Mutating a minibinder against a bacterial four helix bundle protein

The target is a bacterial four helix bundle protein: MAELKFQNHIRNVYDQLERASISIPLNIAEGNGKSFPKDRKRYFEIARGSAFESAACLDILFSMHILNTEQLQCGKALLHRIVSMLTRMISFLANSVHDDSEEYQIDTVT

The starting binder is: DEEEEKEFTKEMKKELRKLVKDIDPLTALVILAKFAEALLKGKNPKERKKAKKKFIKNFKKEKKKK

Computed backbone of the complex, before any changes:
């Protein structure tokens, strides 16, 4: 009974990691295709959240002795770089969303 | 079109899930993360398209390791 529940837990963590890791590049690609900074920012925020979720899944697999330290650090190093890049882009886009008032003025004047 | 893009996204997600199912989860994460990094480093659509082609090529190589 306990062994079956443990195996199901491992499988559930793997499924979550799979979903989260796929979501990272998909949401980046989606955001890159958007014209408005607000839309781009939203997709990059989703991608960043998925990178955090992926890192959490790695921590869980490590605590369950499925991953060793080297495997964990390799995965987290890649995810950390992605999070850093996304954070900078999100901050840059947040300034562009602030400039949305310029679009509203164009709408009302023109 | 919206319907066409929604169908393409759905199909891509399904294909990626099928692909990673046969690969060790950590190996899949590394491949997907490197793809994501390349998409972020791409300064224009041409560079991002090149990253997509490289990702597909690398994935096919992983499938042929047998």
């Amino acid at each position: 009974m306990a062994e079956l529940k443990f195996q199901n837990h491992i499988r559930n963590v793997y499924d979550q990691l799979e979903r989260a890791s796929i979501s990272i590049p998909l949401n980046i690609a989606e955001g890159n295709g958007k014209s408005f900074p607000k839309d781009r920012k939203r997709y990059f925020e989703i991608a960043r959240g998925s990178a955090f979720e992926s890192a959490a899944c790695l921590d869980i697999l490590f605590s369950m002795h499925i991953l060793n330290t080297e495997q964990l650090q390799c995965g987290k190093a890649l995810l950390h770089r992605i999070v850093s890049m996304l954070t900078r882009m999100i901050s840059f886009l947040a300034n562009s969303v602030h400039d949305d008032s310029e679009e509203y003025q164009i709408d009302t004047v023109t | 079109d919206e319907e066409e893009e929604k169908e393409f996204t759905k199909e891509m997600k399904k294909e990626l899930r099928k692909l990673v199912k046969d690969i060790d989860p950590l190996t899949a994460l590394v491949i997907l993360a490197k793809f994501a990094e390349a998409l972020l480093k791409g300064k224009n659509p041409k560079e991002r398209k090149k990253a997509k082609k490289k990702f597909i090529k690398n994935f096919k190589k992983e499938k042929k390791k047998k």

All structures and effects on binding here are a prediction model's presumably reasonable guesses, not measurements.

The first mutant is L16I/K64A. Binder L16, in helix 1, lies against target I22 and L26, while K64, in helix 3, has no steady target contact. The pair is predicted to be helpful and becomes the working design. I16 keeps the same partners, binder T9 gains target A29, and binder K13 forms a salt bridge with target E30. Isoleucine may seat helix 1 better, though its effect is not separated from K64A.

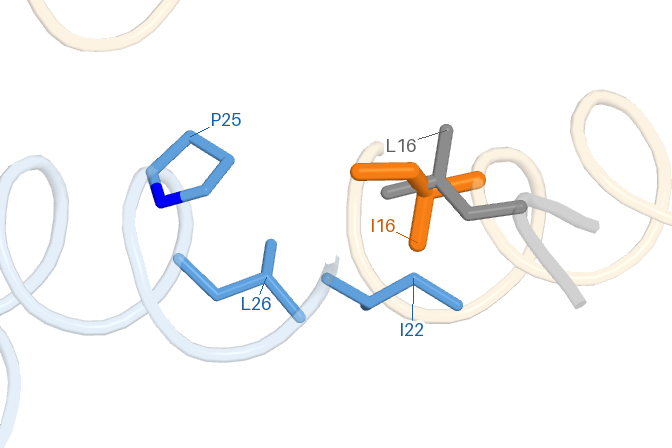
L16I beside target I22, P25 and L26, with the old side chain gray, the new one orange and target residues blue. Dashes in these pictures mark polar contacts in a single prediction; the text counts only contacts that most of the models share.

F35V replaces a helix 2 ring that rests on target P25. Predicted affinity falls. Valine still reaches the proline, but probably covers it less well than a flat aromatic face does.

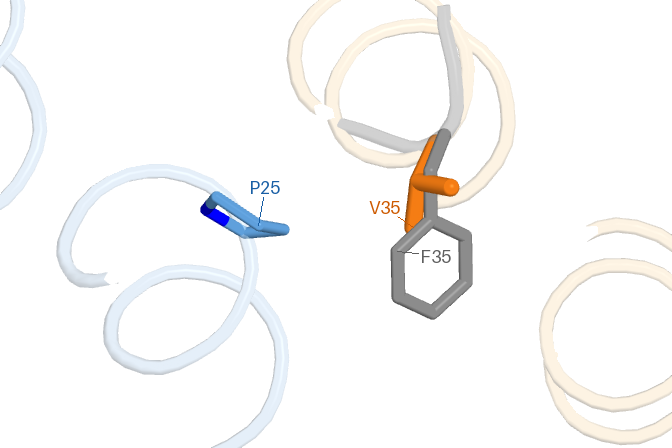
F35V beside target P25.

I16S/R48E changes the isoleucine touching target I22 and L26, and a helix 3 arginine touching target N32. This is predicted to destabilize the complex. S16 retains only target I22, E48 hardly reaches the target, and the binder's K13 salt bridge disappears. Lost hydrophobic cover is a plausible cause, although either mutation could be responsible.

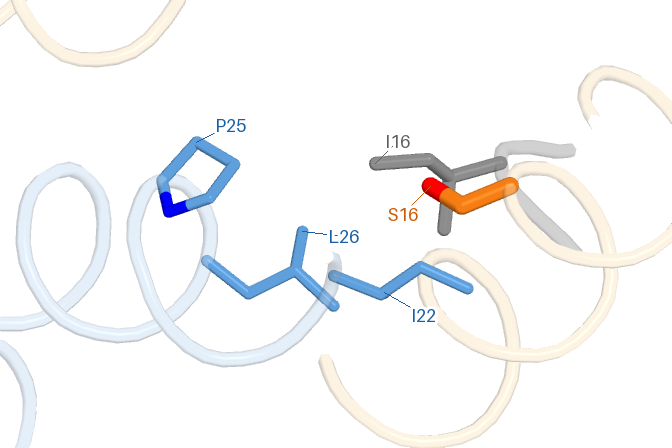
I16S with target I22, P25 and L26.

L26F enlarges a binder helix 2 residue that contacts target Q71. It is predicted to be harmless but no improvement, and is not kept. The ring adds target L58 and L67, so extra contact alone does not guarantee a gain.

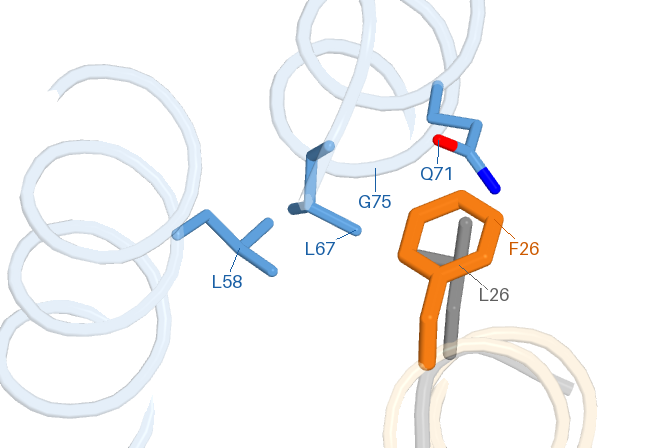
Binder L26F among target L58, L67, Q71 and G75.

In V20I/A33V, the original helix 1 valine meets target E18 and I22, and the helix 2 alanine meets target L78. Predicted affinity stays about level, and the working design is unchanged. I20 keeps its partners and V33 adds target I82, but the binder's K13 salt bridge is lost. Gains and losses may cancel.

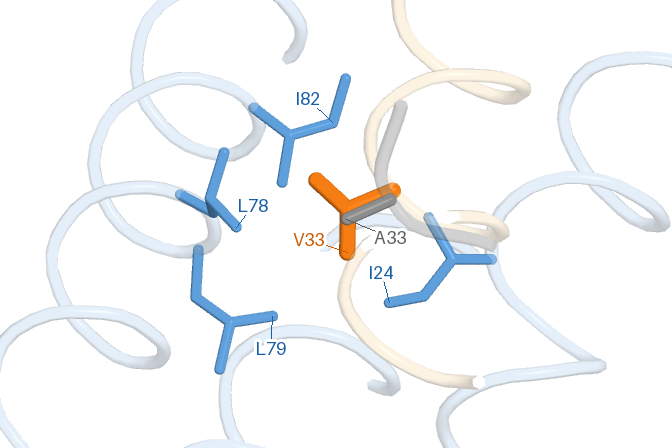
A33V near target I24, L78, L79 and I82.

L32V/L40K alters two helix 2 leucines: L32 touches target S21, I22 and P25, and L40 sits among target I28, M85, L86 and M89. Predicted affinity falls sharply. V32 loses target I22, and K40 loses target I28 and L86. A charge in this hydrophobic patch is probably costly, and the smaller valine may add to the loss.

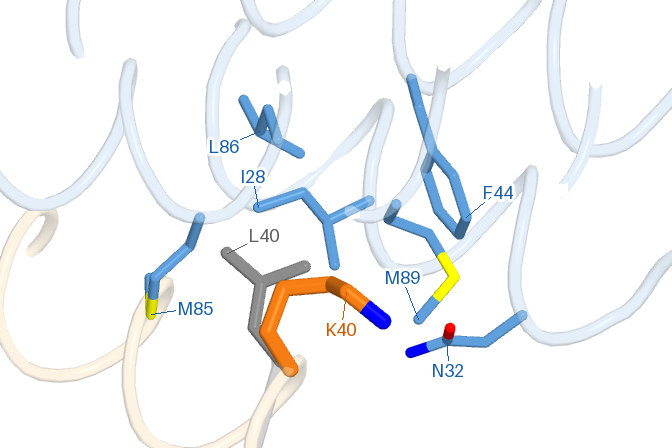
L40K with target I28, M85, L86 and M89.

I16W/L39V changes the binder's I16, against target I22 and L26, and its helix 2 residue L39, which touches target P25 and I28 and makes a backbone hydrogen bond to target N32. The mutant is predicted to be very harmful. W16 only grazes target I22, and V39 keeps just target I28. Tryptophan may be too bulky for its site, and valine too short.

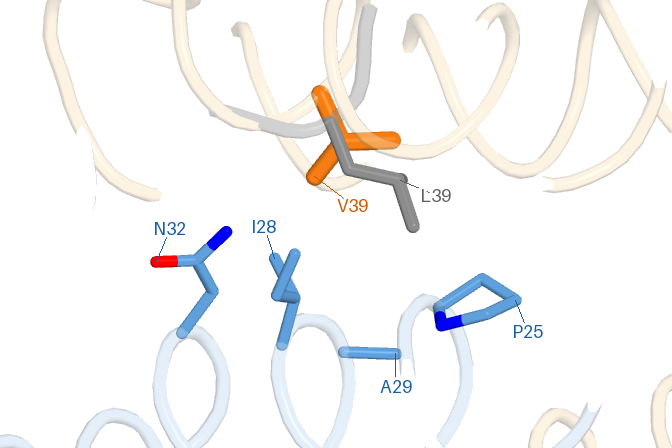
L39V beside target P25, I28, A29 and N32.

K41M/R48K replaces a helix 2 lysine lying against target M85 and the arginine next to target N32. The prediction is a less stable complex. M41 makes little contact with target M85, while K48 still meets target N32. These small contact changes do not clearly explain the result.

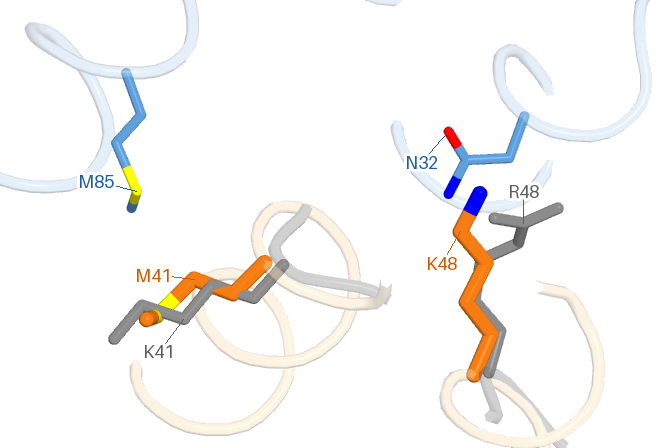
K41M/R48K with target N32 and M85.

L29Q/L39S makes two helix 2 leucines polar. L29 contacts target S21, L58 and L79, and L39 covers target P25 and I28. Together the mutations are predicted to be harmful. Q29 lies against target L17 and S21, leaving L58 and L79, and S39 scarcely reaches the target. Both sites likely prefer a hydrophobic side chain.

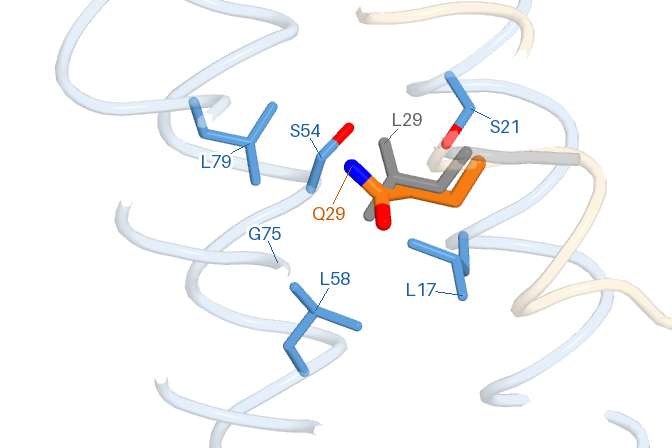
L29Q among target L17, S21, L58 and L79.

F35M puts a flexible chain in place of the ring over target P25. Predicted affinity drops. Methionine keeps the proline contact, but binder I16 loses target L26. As with valine, hydrophobicity seems insufficient without the aromatic shape.

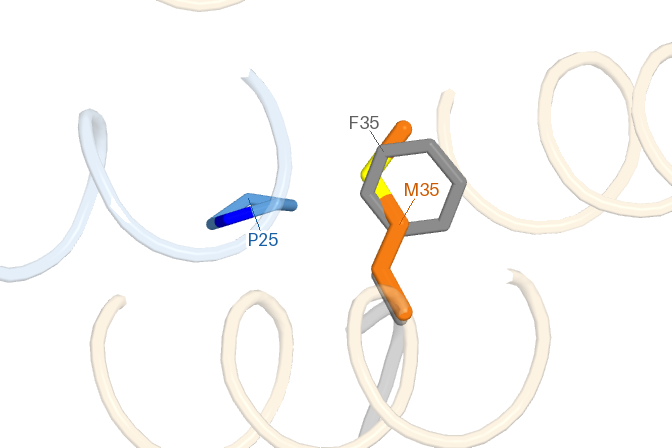
F35M beside target P25.

L26I/L39F changes the binder leucine next to target Q71 and the one over target P25 and I28. It is predicted to destabilize the complex strongly. I26 shifts to target Y14 and L67. F39 touches target I28, A29 and N32, giving up P25 and the backbone hydrogen bond. The ring may fit poorly here, though I26 could share the blame.

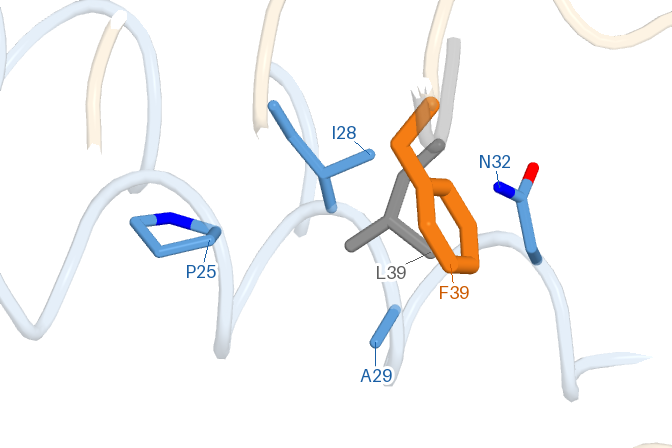
L39F with target P25, I28, A29 and N32.

L39F/K41S pairs the same replacement over target P25 and I28 with shortening of the lysine on target M85. Predicted affinity falls steeply. F39 again leaves target P25 for A29, S41 only brushes target M85, and binder R48 comes near the like-charged target R40. Two large losses sharing L39F cast suspicion on it, without isolating it.

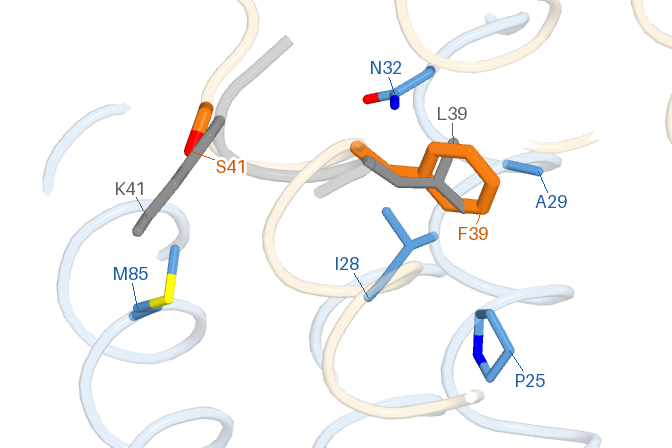
L39F/K41S near target P25, I28, A29, N32 and M85.

L26F/L32I changes the binder leucine beside target Q71 and the one against target S21, I22 and P25. The combination is predicted to stabilize the complex and becomes the working design. F26 again adds target L58 and L67, and I32 keeps the leucine's partners. Binder T9 gains a hydrogen bond to the backbone of target A29, while binder L29 and A36 gain target L17 and I82, respectively. Since L26F alone is neutral, the benefit probably comes from the branching of I32, by itself or together with the ring.

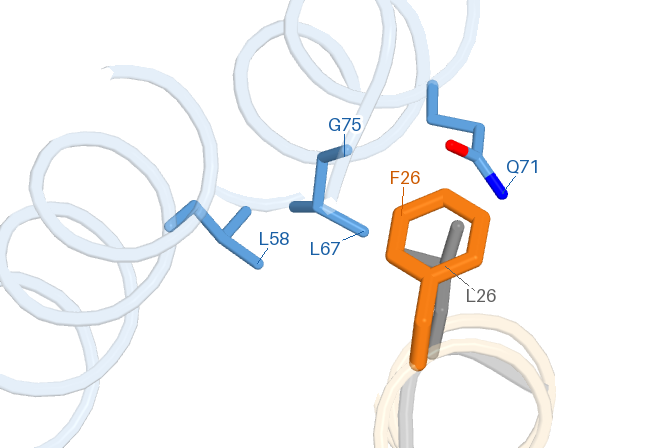
Binder L26F with target L58, L67, Q71 and G75.

F35R substitutes a charged side chain for the ring on target P25. This is predicted to be severely harmful. Arginine finds no steady partner, and binder E5, F8 and T9 lose interactions with target A29 or N32. The ring may therefore help position helix 1 as well as cover the proline.

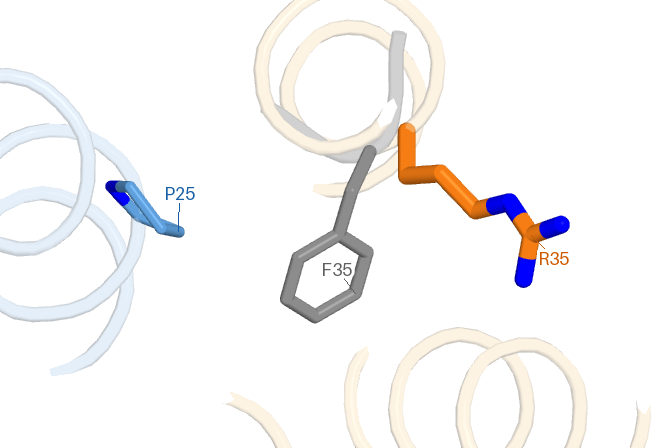
F35R beside target P25.

In L39M/K41Y, the leucine being replaced touches target P25 and I28, while the lysine now only skims target M85. Predicted affinity declines. Y41 makes fuller contact with that methionine, but M39 trades target P25 for A29, and the same helix 1 interactions vanish. Every replacement of binder L39 loses the proline, suggesting that leucine's shape suits this spot.

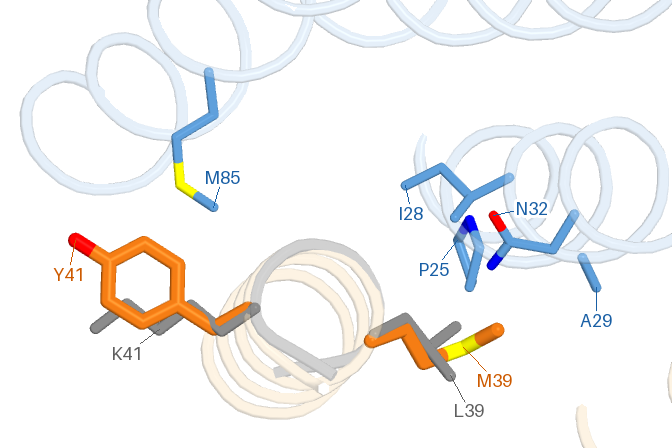
L39M/K41Y with target P25, I28, A29, N32 and M85.

M12L changes a helix 1 methionine that leans on target L26. Predicted affinity rises, and the mutation joins the working design. Leucine has the same partner, so the contacts do not explain the gain. Its less flexible side chain may cost less to hold in place.

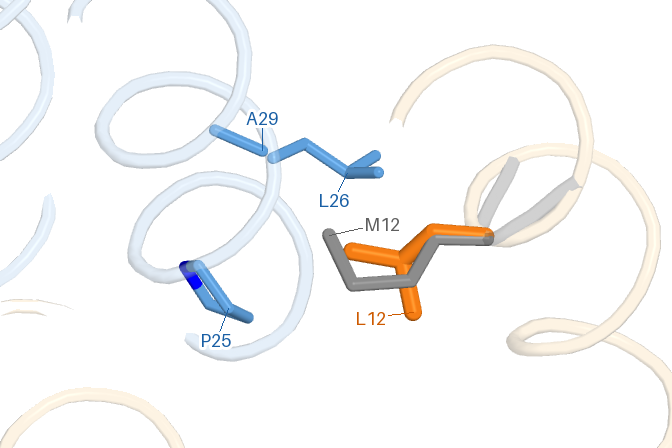
M12L near target P25, L26 and A29.

T9V/F35I replaces the helix 1 threonine that touches target A29 and E30 and hydrogen bonds to the A29 backbone, along with the ring on target P25. The complex is predicted to be greatly destabilized. V9 keeps its neighbors but cannot form the bond, and I35 hardly meets the proline. The binder's K13 salt bridge and its E2 hydrogen bond to target S35 also go. Losing the ring likely contributes, as before, while the cost of losing the hydroxyl is uncertain.

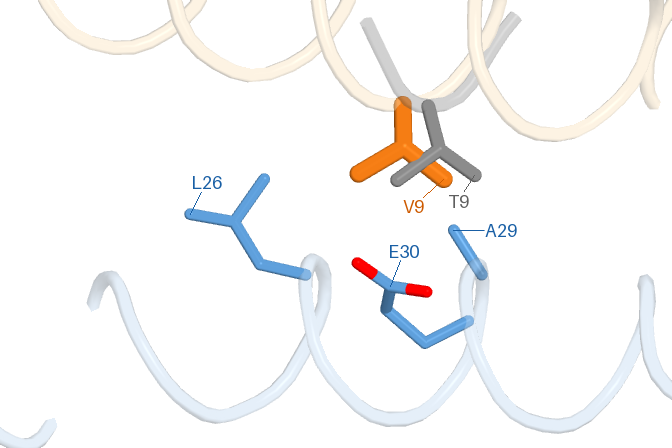
T9V beside target L26, A29 and E30.

The best design carries M12L/L16I/L26F/L32I/K64A. Its interface is confidently modelled, and it is predicted to bind far better than the start: DEEEEKEFTKELKKEIRKLVKDIDPFTALVIIAKFAEALLKGKNPKERKKAKKKFIKNFKKEKAKK

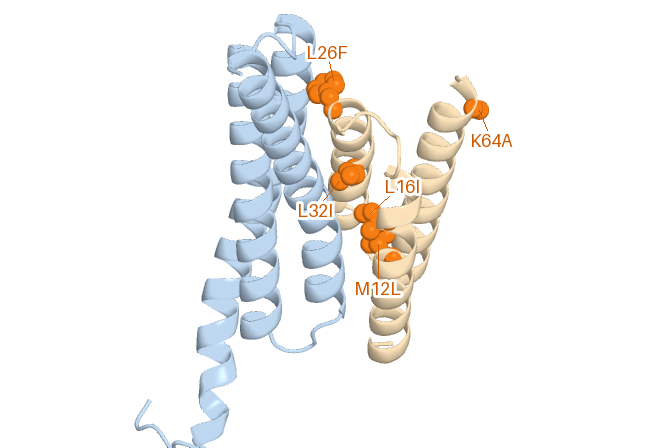
The final complex, with the target pale blue, the binder pale orange and side chains that differ from the start as orange spheres.

The predictions favor a binder that offers this target a closely fitted hydrophobic face on helices 1 and 2. The clearest preference is for phenylalanine at binder position 35, over target P25. Paired mutations also point to leucine at 39, spanning target P25 and I28; at 40, among target I28, M85, L86 and M89; and at 29, against target L58 and L79. Around target I22 and L26, medium-sized branched side chains do best: leucine at 12 and isoleucine at 16 and 32. Binder positions 20, 26 and 33 appear to tolerate somewhat larger hydrophobic residues.

Polar contacts complete the modelled interface, with hydrogen bonds from binder E2 and T9 to target S35 and A29, and salt bridges from binder K13 and E37 to target E30 and R81, though none is tested alone. The predictions argue against putting charged or polar residues on the hydrophobic face, removing the ring at 35, or making positions 16 and 39 much larger or smaller.